# A minibinder against oxidized purine nucleoside triphosphate hydrolase

The target is the hydrolase from Actinosynnema sp. ALI-1.44, or possibly one domain of it: MDSQWPEIEHLGVRATVCYIRRNGKILLQLKADHKFGGGRWNGPGGKLEPGEDPHTAIVREVREETGLVIADPVFHGVIALSFGVPETYRLTAHVFTTDTFSGSPQGGAEGRLRWFAEDKMPYHQMWVDNRYWLPIVLDGGHVRALCVFDGIDGHTMLDCRLATRLTP

The starting binder has 69 residues: MKRYVRFRFKFNSGDGTTVEVEFFAADDDDEVLVRIRVEDSNSDEFFFFFFFFVLLEFAKRKKKKKKKK

This is the structural model for those sequences.
Amino acid sequence: MDSQWPEIEHLGVRATVCYIRRNGKILLQLKADHKFGGGRWNGPGGKLEPGEDPHTAIVREVREETGLVIADPVFHGVIALSFGVPETYRLTAHVFTTDTFSGSPQGGAEGRLRWFAEDKMPYHQMWVDNRYWLPIVLDGGHVRALCVFDGIDGHTMLDCRLATRLTP
Amino acid sequence: MKRYVRFRFKFNSGDGTTVEVEFFAADDDDEVLVRIRVEDSNSDEFFFFFFFFVLLEFAKRKKKKKKKK
């Protein structure tokens, strides 16, 4: 049991994602085809810069990708994505939500922005793991996960080990 | 030594593939552990609602136990 739930922190490439909420909707970005995760909807976010903490990183990434200035991002935990068997790439995403922001969404080189109702999320066009943990996060829960994909394109999830608290 | 209660569910798709879900709940822990194994998972509204219903039931049991302390 315990050997199946490895430490997730500080594994692989460190990244962030933020689900920005307003009026029962979530702002998602359709990643450009040539980018990592291309053709999928995702929250704004990206890789940490050297020495950068996840909170600083998500504020920077959201501004770069959407033009929005977010405030009070709430941390919901960490999702590790492992690609390949044997593993060839690992990315660890620090997950945030916020309903506090200023500005108007502006799409750019990263891709098109769209608001989706929380009960009509485009899970079929998102990373496969999202449907298993994102609803928990949106209900205010905390998550830690390791999701294993058979290859870097992330079309097939083989295994997902999720630890969660549904309500604090 | 922690004790875990394990629940296992299998969901079959029309093409013969399965989604296997295991839930683990420890008596002294407010965390729920879930393992999901899928070969090729299509969205399934019934699976989604059932999956989160089970998680909610585990959370309620944990809260009830905490309140009695």

The site on the target centers on a strand running from Leu158 to Arg165 and a helical surface formed by Arg131, Tyr132, Pro135, Ile136 and Asp139. Loops contribute residues such as Trp5, Met157 and Leu166. All structures here are computed, and their implications for binding are estimates that no experiment has checked.

Each variant is compared with the parent sequence, the best design up to that point. Its swaps carry forward only if it improves on that parent.

## The binder's third strand and helix

R37K/F48Q changes Arg37 in the binder's third strand and Phe48 in its helix. Neither has assignable contacts, because the model cannot place the starting binder reliably. Predicted affinity increases, and this variant becomes the parent sequence. Gln48 lies against target Tyr123 and Arg131 and hydrogen-bonds to the Arg131 backbone, while Lys37 only grazes target Leu158 and Asp159. An amide can make a bond that a phenyl ring cannot, which may help orient the helix, though either swap could be responsible.

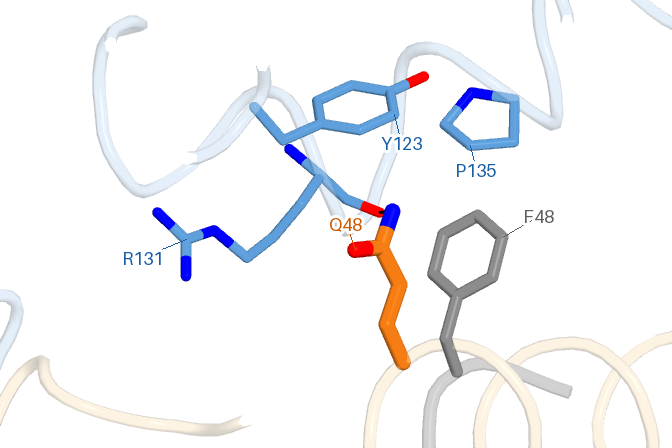
F48Q beside target Tyr123, Arg131 and Pro135, with the old side chain gray, the new one orange and target residues blue. In every panel, a dashed line is a polar contact in that particular model; the discussion ignores those that don't recur across predictions.

L33I/F51Y alters strand residue Leu33, which touches target Trp5 and Ala163, and helix residue Phe51, which meets target Tyr132. The calculation disfavors the pair, and the binder no longer has a dependable placement. Branching nearer the backbone may fit poorly at 33, or the added hydroxyl may be costly to bury at 51.

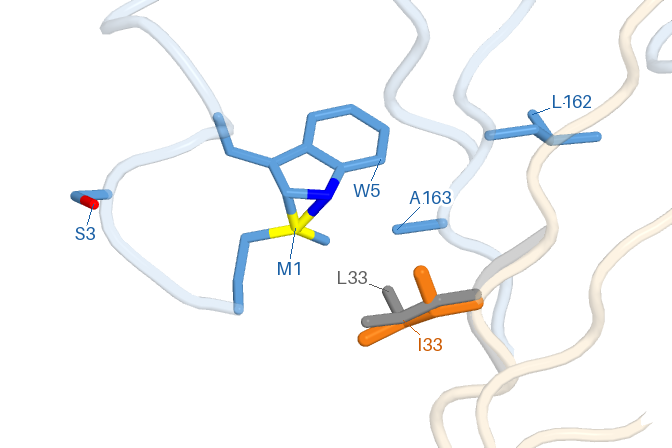
L33I near target Trp5, Leu162 and Ala163.

In I36V/L55Y, the outgoing strand residue Ile36 contacts target Tyr132 and Cys160, and helical Leu55 contacts target Ile136 and Leu166. By the model, the variant is more likely to bind, so both swaps stay. Val36 keeps the backbone hydrogen bond to Cys160, and Tyr55 hydrogen-bonds to target Asp139 while still touching Leu166. The binder shifts, bringing its Asp44 to target Arg131 and its Phe46 to Tyr132, but separating its Asp30 from target Arg165. Tyrosine plausibly suits a spot where nonpolar surface borders a carboxylate.

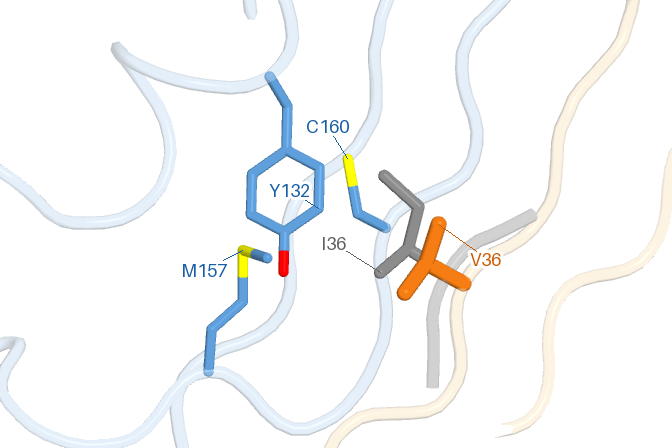
I36V with target Tyr132, Met157 and Cys160.

R6I/F58Q replaces Arg6, a first-strand residue with no lasting target contact, and helical Phe58, which rests against target Thr164, Arg165 and Leu166. Predicted affinity decreases. Gln58 hydrogen-bonds to Thr164 and still touches Arg165 and Leu166, while binder Phe24 loses target Trp5. The new polar bonds may not repay the loss of a broad hydrophobic ring.

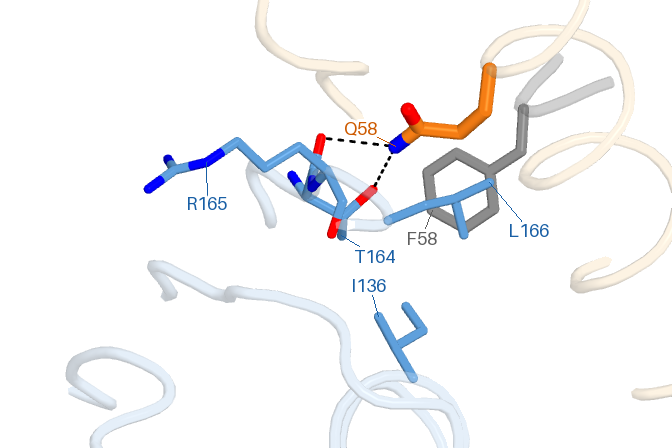
F58Q among target Ile136, Thr164, Arg165 and Leu166.

## Around target Trp5 and Thr164

F24Y/V34F changes second-strand Phe24, which touches target Trp5, and third-strand Val34, whose backbone pairs with target Leu162. Predicted affinity is about the same, so the parent sequence stands. Tyr24 keeps Trp5, and Phe34 adds side-chain contact with target Leu162 and Thr164. Binder Glu31, however, loses Thr164 and its salt bridge to target Arg165, so gains and losses may cancel.

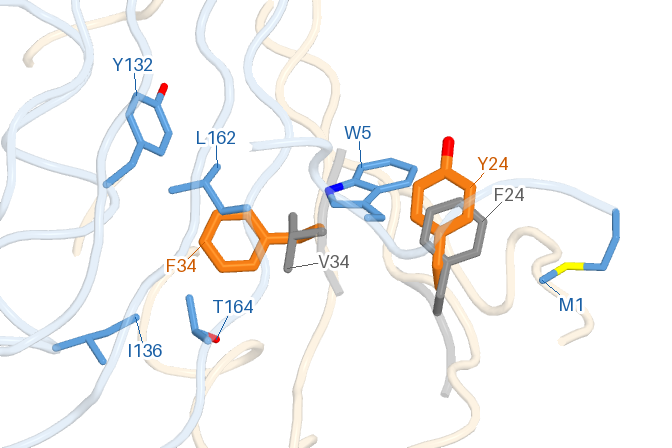
V34F and F24Y with target Trp5, Tyr132, Leu162 and Thr164.

R6M/F24M/V32I/L33Y spans the binder's strands. Arg6 has no steady partner, Phe24 and Leu33 touch target Trp5, Leu33 also meets target Ala163, and Val32 pairs its backbone with target Thr164. The calculation favors this variant, and all four swaps enter the parent sequence. Those contacts persist, Ile32 adds side-chain packing against Thr164, and binder Arg3 reaches Trp5. Larger side chains at 32 and 33 may cover the surface more fully, but no single swap can take the credit.

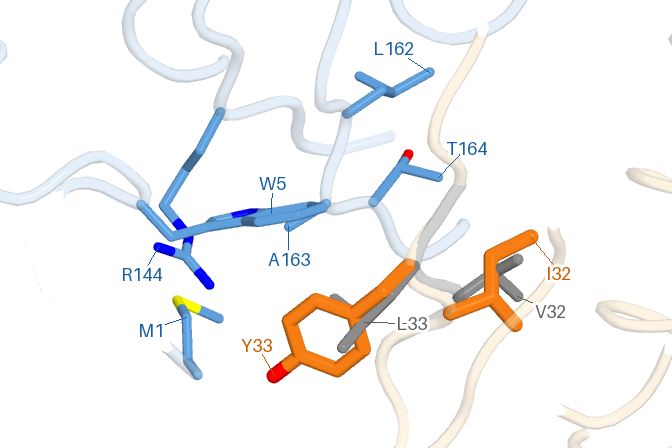
L33Y and V32I beside target Trp5, Ala163 and Thr164.

I32Y/S41D replaces that isoleucine along with loop residue Ser41, which brushes target Tyr132. Predicted affinity decreases sharply. Tyr32 retains the backbone bond to target Thr164 but loses the side-chain contact. Asp41 lightly contacts target Val128 and His155, and binder Asn42 gains a hydrogen bond to Tyr132. Lost packing or the new charge could matter, though these modest changes do not explain so large a drop.

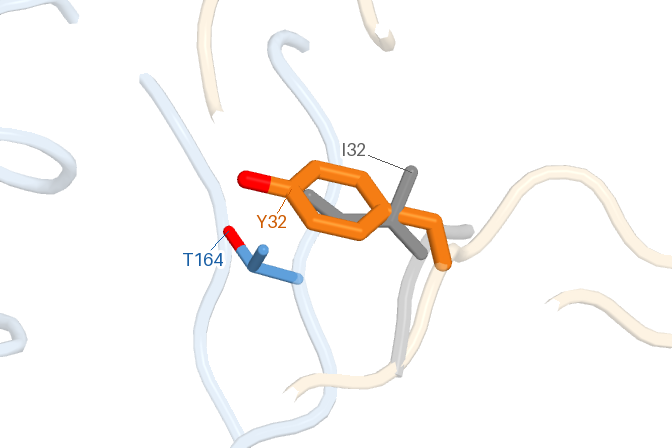
I32Y next to target Thr164.

V38I/F58V acts on strand residue Val38, which touches target Met157 and pairs with target Leu158, and on Phe58, which covers target Ile136 and Thr164 through Leu166. The model rates this variant less likely to bind. The binder shifts, Ile38 keeps only the backbone bond, and Val58 reaches just Ile136 and Leu166. Together with the glutamine result, this suggests that position 58 benefits from a large nonpolar group.

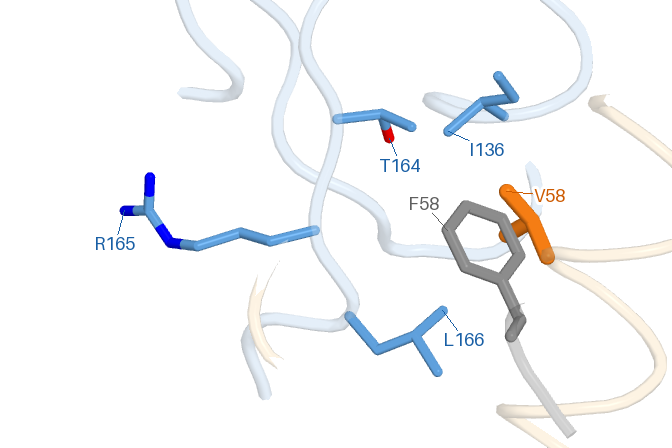
F58V facing target Ile136, Thr164, Arg165 and Leu166.

R3Q/E31R/S43N/K65R changes polar binder residues. In the loops, Arg3 touches target Trp5 and Ser43 skims target Arg131; helical Lys65 has no stable contact. Strand residue Glu31 forms salt bridges with target Arg144 and Arg165. The calculation strongly disfavors the variant and finds no reliable arrangement for the complex. Charge reversal at 31 is the likeliest cause, since it would put an arginine beside positively charged target residues.

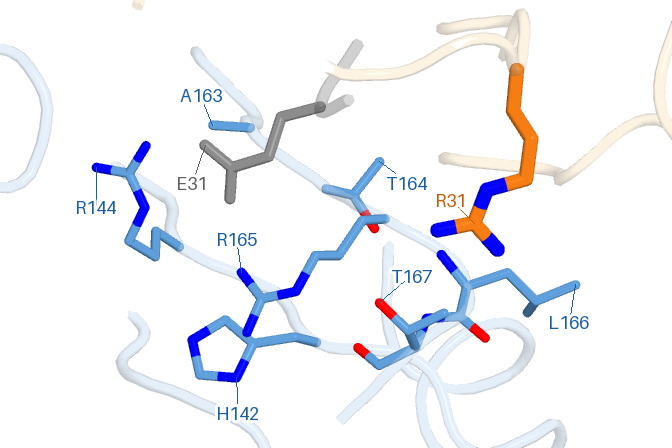
E31R, laid onto the parent's pose, near target Arg144, Thr164 and Arg165.

R3Q/I32F revisits binder Arg3, on target Trp5, and binder Ile32, on target Thr164. Modeled affinity is essentially unchanged, and neither swap is kept. Gln3 loses Trp5, while Phe32 preserves both the backbone bond and the packing. The Arg3 contact therefore looks dispensable, and an aromatic ring at 32 seems insufficient to explain the I32Y/S41D result.

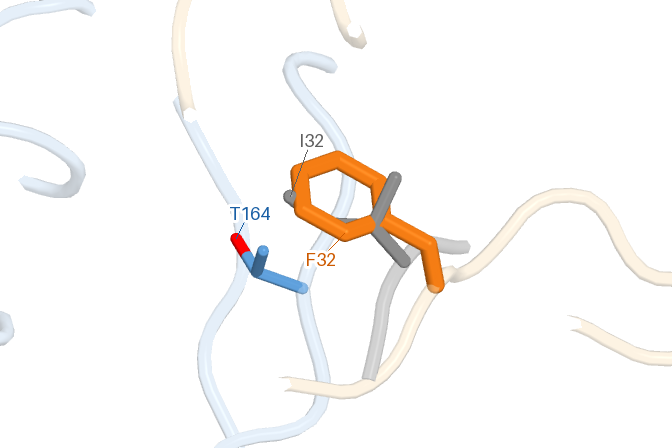
I32F next to target Thr164.

## The helix face at target Tyr132 and the adjoining strand

F47W/F58L exchanges two rings on the binder's helix: Phe47, against target Arg131 and Tyr132, and Phe58, against target Ile136 and Thr164 through Leu166. Predicted affinity decreases. Trp47 keeps the same partners, but Leu58 misses Ile136, and binder Asp44 loses its salt bridge to Arg131. A preference for phenylalanine at 58 fits all three replacements, although each comes with another swap.

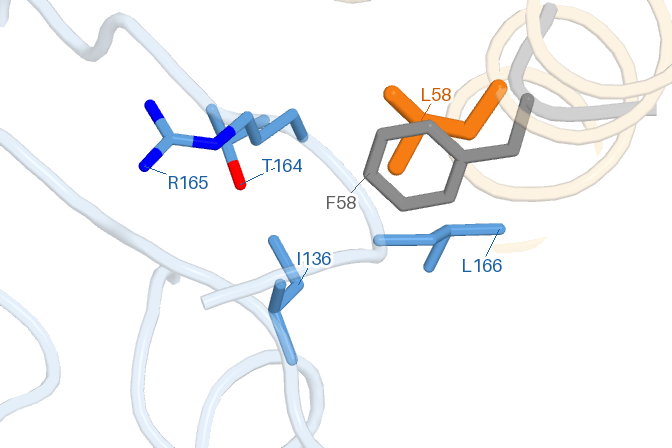
F58L with target Ile136, Thr164, Arg165 and Leu166.

I32V/R35N/F47I/F51A shrinks side chains on both strand and helix. Ile32 lies on target Thr164, and Arg35 forms a salt bridge with target Asp159. Phe47 and Phe51 share target Tyr132, with Phe51 also reaching target Pro135 and Ile136. By the model, binding becomes far less likely, and no trustworthy placement emerges. Earlier parents accommodate Val32, so suspicion falls on the lost rings and salt bridge.

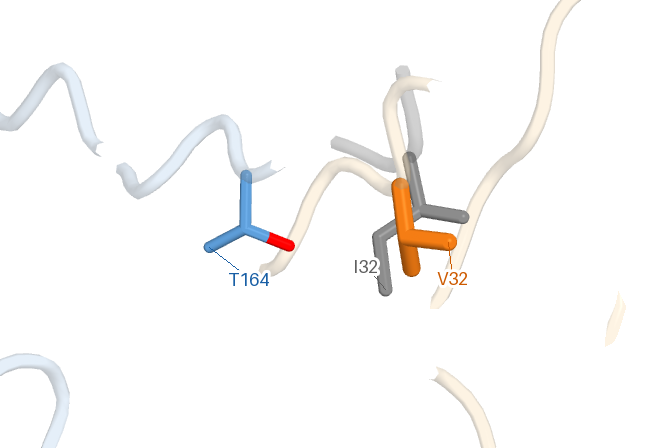
I32V beside target Thr164.

M24E/F50K puts charges at strand residue Met24, which contacts target Trp5, and helix residue Phe50, which contacts target Tyr132. Predicted affinity falls steeply, leaving the complex too uncertain to assign contacts. Both old side chains offer nonpolar surface to aromatic rings, and charged replacements would probably pay a price for shedding water there.

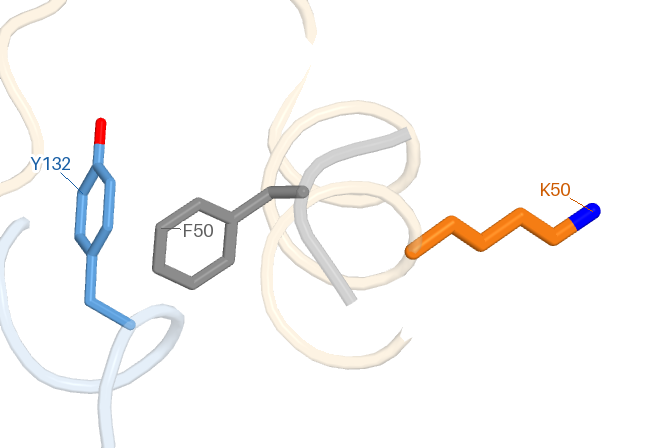
F50K, laid onto the parent's pose, with target Tyr132.

K37Y/F47Y introduces tyrosines at binder Lys37, in marginal contact with target Leu158 and Asp159, and binder Phe47, against target Arg131 and Tyr132. This pair is heavily disfavored by the calculation, which cannot settle on a bound position. There may be no room for a hydroxyl at 47, or the lysine's charge near Asp159 may matter more than its light contact suggests.

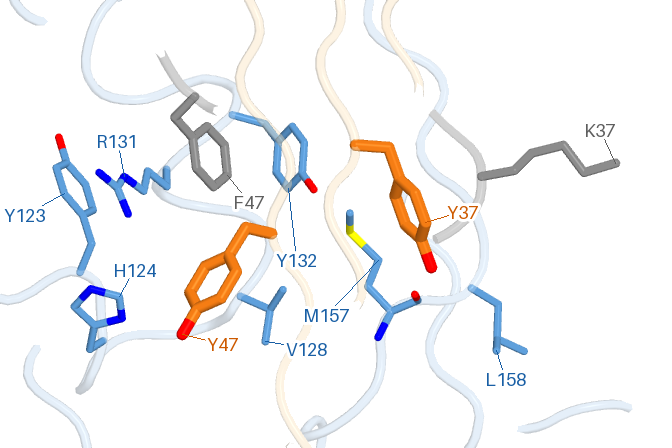
F47Y and K37Y, laid onto the parent's pose, near target Arg131, Tyr132, Met157 and Leu158.

V34K/F46D replaces Val34, backbone-paired with target Leu162, and helical Phe46, which leans on target Tyr132. The variant is much less likely to bind, by the model, and has no well-defined place on the target. Lysine can make the same backbone bonds as valine, so the trouble more plausibly comes from placing charges in nonpolar surroundings.

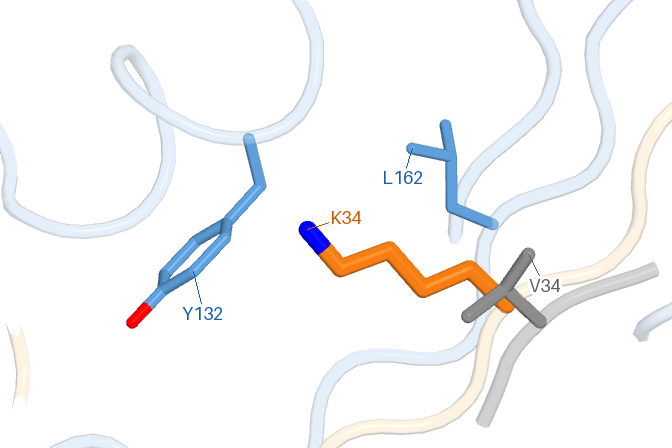
V34K with target Tyr132 and Leu162.

## The strand pairing and its surroundings

V34I/V38I adds a carbon to each of two binder valines. Their backbones pair with target Leu162 and Leu158 respectively, and Val38 also touches target Met157. Predicted affinity increases, making this the parent sequence. Both backbone pairings survive as the binder shifts: its Asp30 meets target Leu166, its Lys37 meets target Asp159, and its Phe47 reaches Met157. Binder Arg3 and Met24 leave target Trp5, and binder Glu31 loses target Arg144. Neither isoleucine gains target packing, so the benefit may come from reseating the interface. V38I also appears in the disfavored V38I/F58V, which points further toward F58V as the problem there.

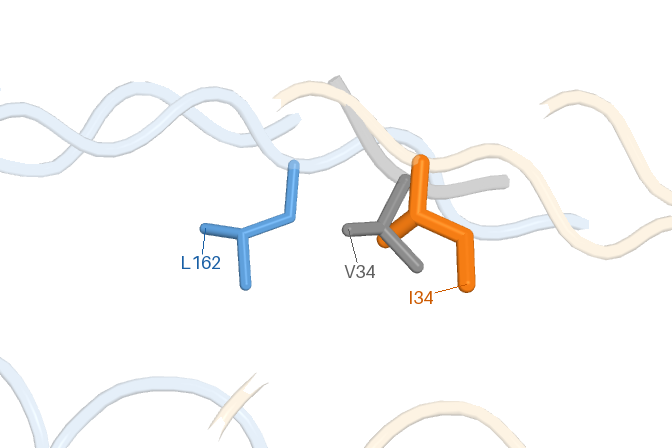
V34I beside target Leu162.

R35H/F51A changes binder Arg35, which bridges to target Asp159 while lying against the like-charged target Arg161, and binder Phe51, now on target Tyr132, Cys160 and Leu162. A large decrease in predicted affinity follows. His35 makes a hydrogen bond in place of the salt bridge, Ala51 reaches only Tyr132, and binder Lys62 loses its bond to target Leu166. A gap at 51 and weaker attraction at 35 probably outweigh any relief of repulsion.

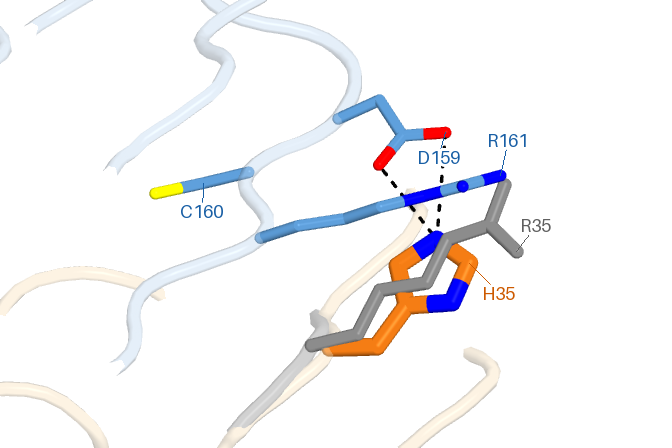
R35H with target Asp159, Cys160 and Arg161.

D27E/F53D alters binder Asp27 in a loop and Phe53 in the helix, neither in steady contact with the target. The calculation disfavors it by a wide margin. The new residues also lack steady contacts, yet the binder moves. Its Glu31 gains salt bridges to target Arg144 and Arg165, while its Ile38 loses the backbone pairing with target Leu158. Phe53 may support the binder's own fold, though the contacts cannot establish this.

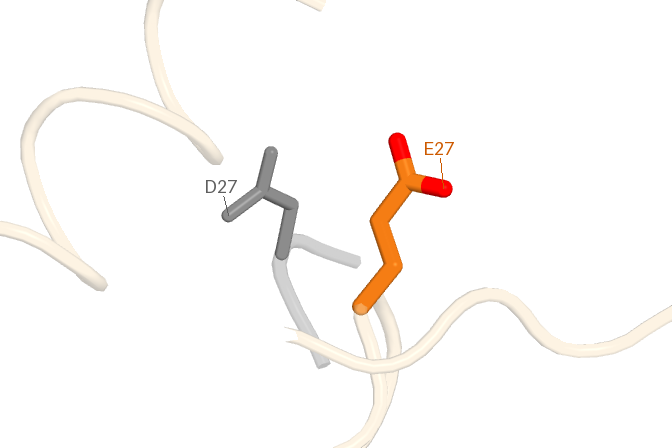
D27E, with the old binder laid onto the new pose and no target residue near enough to draw.

## The whole interface

The best design is the V34I/V38I variant: MKRYVMFRFKFNSGDGTTVEVEFMAADDDDEIYIRVKIEDSNSDEFFQFFFFFVYLEFAKRKKKKKKKK

Relative to the start, it carries R6M/F24M/V32I/L33Y/V34I/I36V/R37K/V38I/F48Q/L55Y. Its predicted affinity is far higher, and the model is confident in its interface.

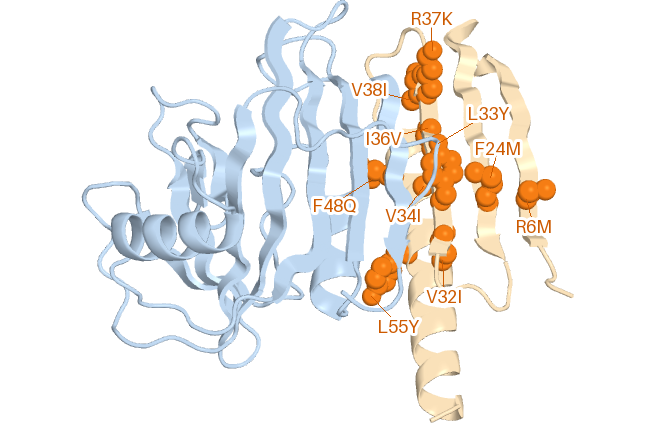
The final complex, with the target pale blue, the binder pale orange and side chains that differ from the start as orange spheres.

The predictions favor a binder that pairs a strand with the target's. The backbones of binder Ile32, Ile34, Val36 and Ile38 hydrogen-bond to target Thr164, Leu162, Cys160 and Leu158 respectively. Beta-branched hydrophobic residues suit these positions, although phenylalanine appears tolerated at 32 and 34. Between them, the favored design has Tyr33 against target Trp5, and positively charged Arg35 and Lys37 beside target Asp159.

On the binder's helix, the predictions favor phenylalanines at 47 and 51 over target Tyr132 and Cys160, with glutamine at 48 alongside. Tyrosine at 55 offers a hydroxyl to target Asp139, and phenylalanine at 58 spans target Ile136 and Leu166. Binder Asp30, Arg61, Lys62 and Lys65 also gather around Leu166.

Because the swaps come in groups, each preference remains an inference. The calculation disfavors variants that shrink the rings at binder positions 47, 51 or 58, enlarge those at 47 or 51, replace Arg35 or reverse the charge of Glu31. It also favors keeping charge away from hydrophobic binder positions 24, 34, 46, 50 and 53, even where the side chain does not touch the target.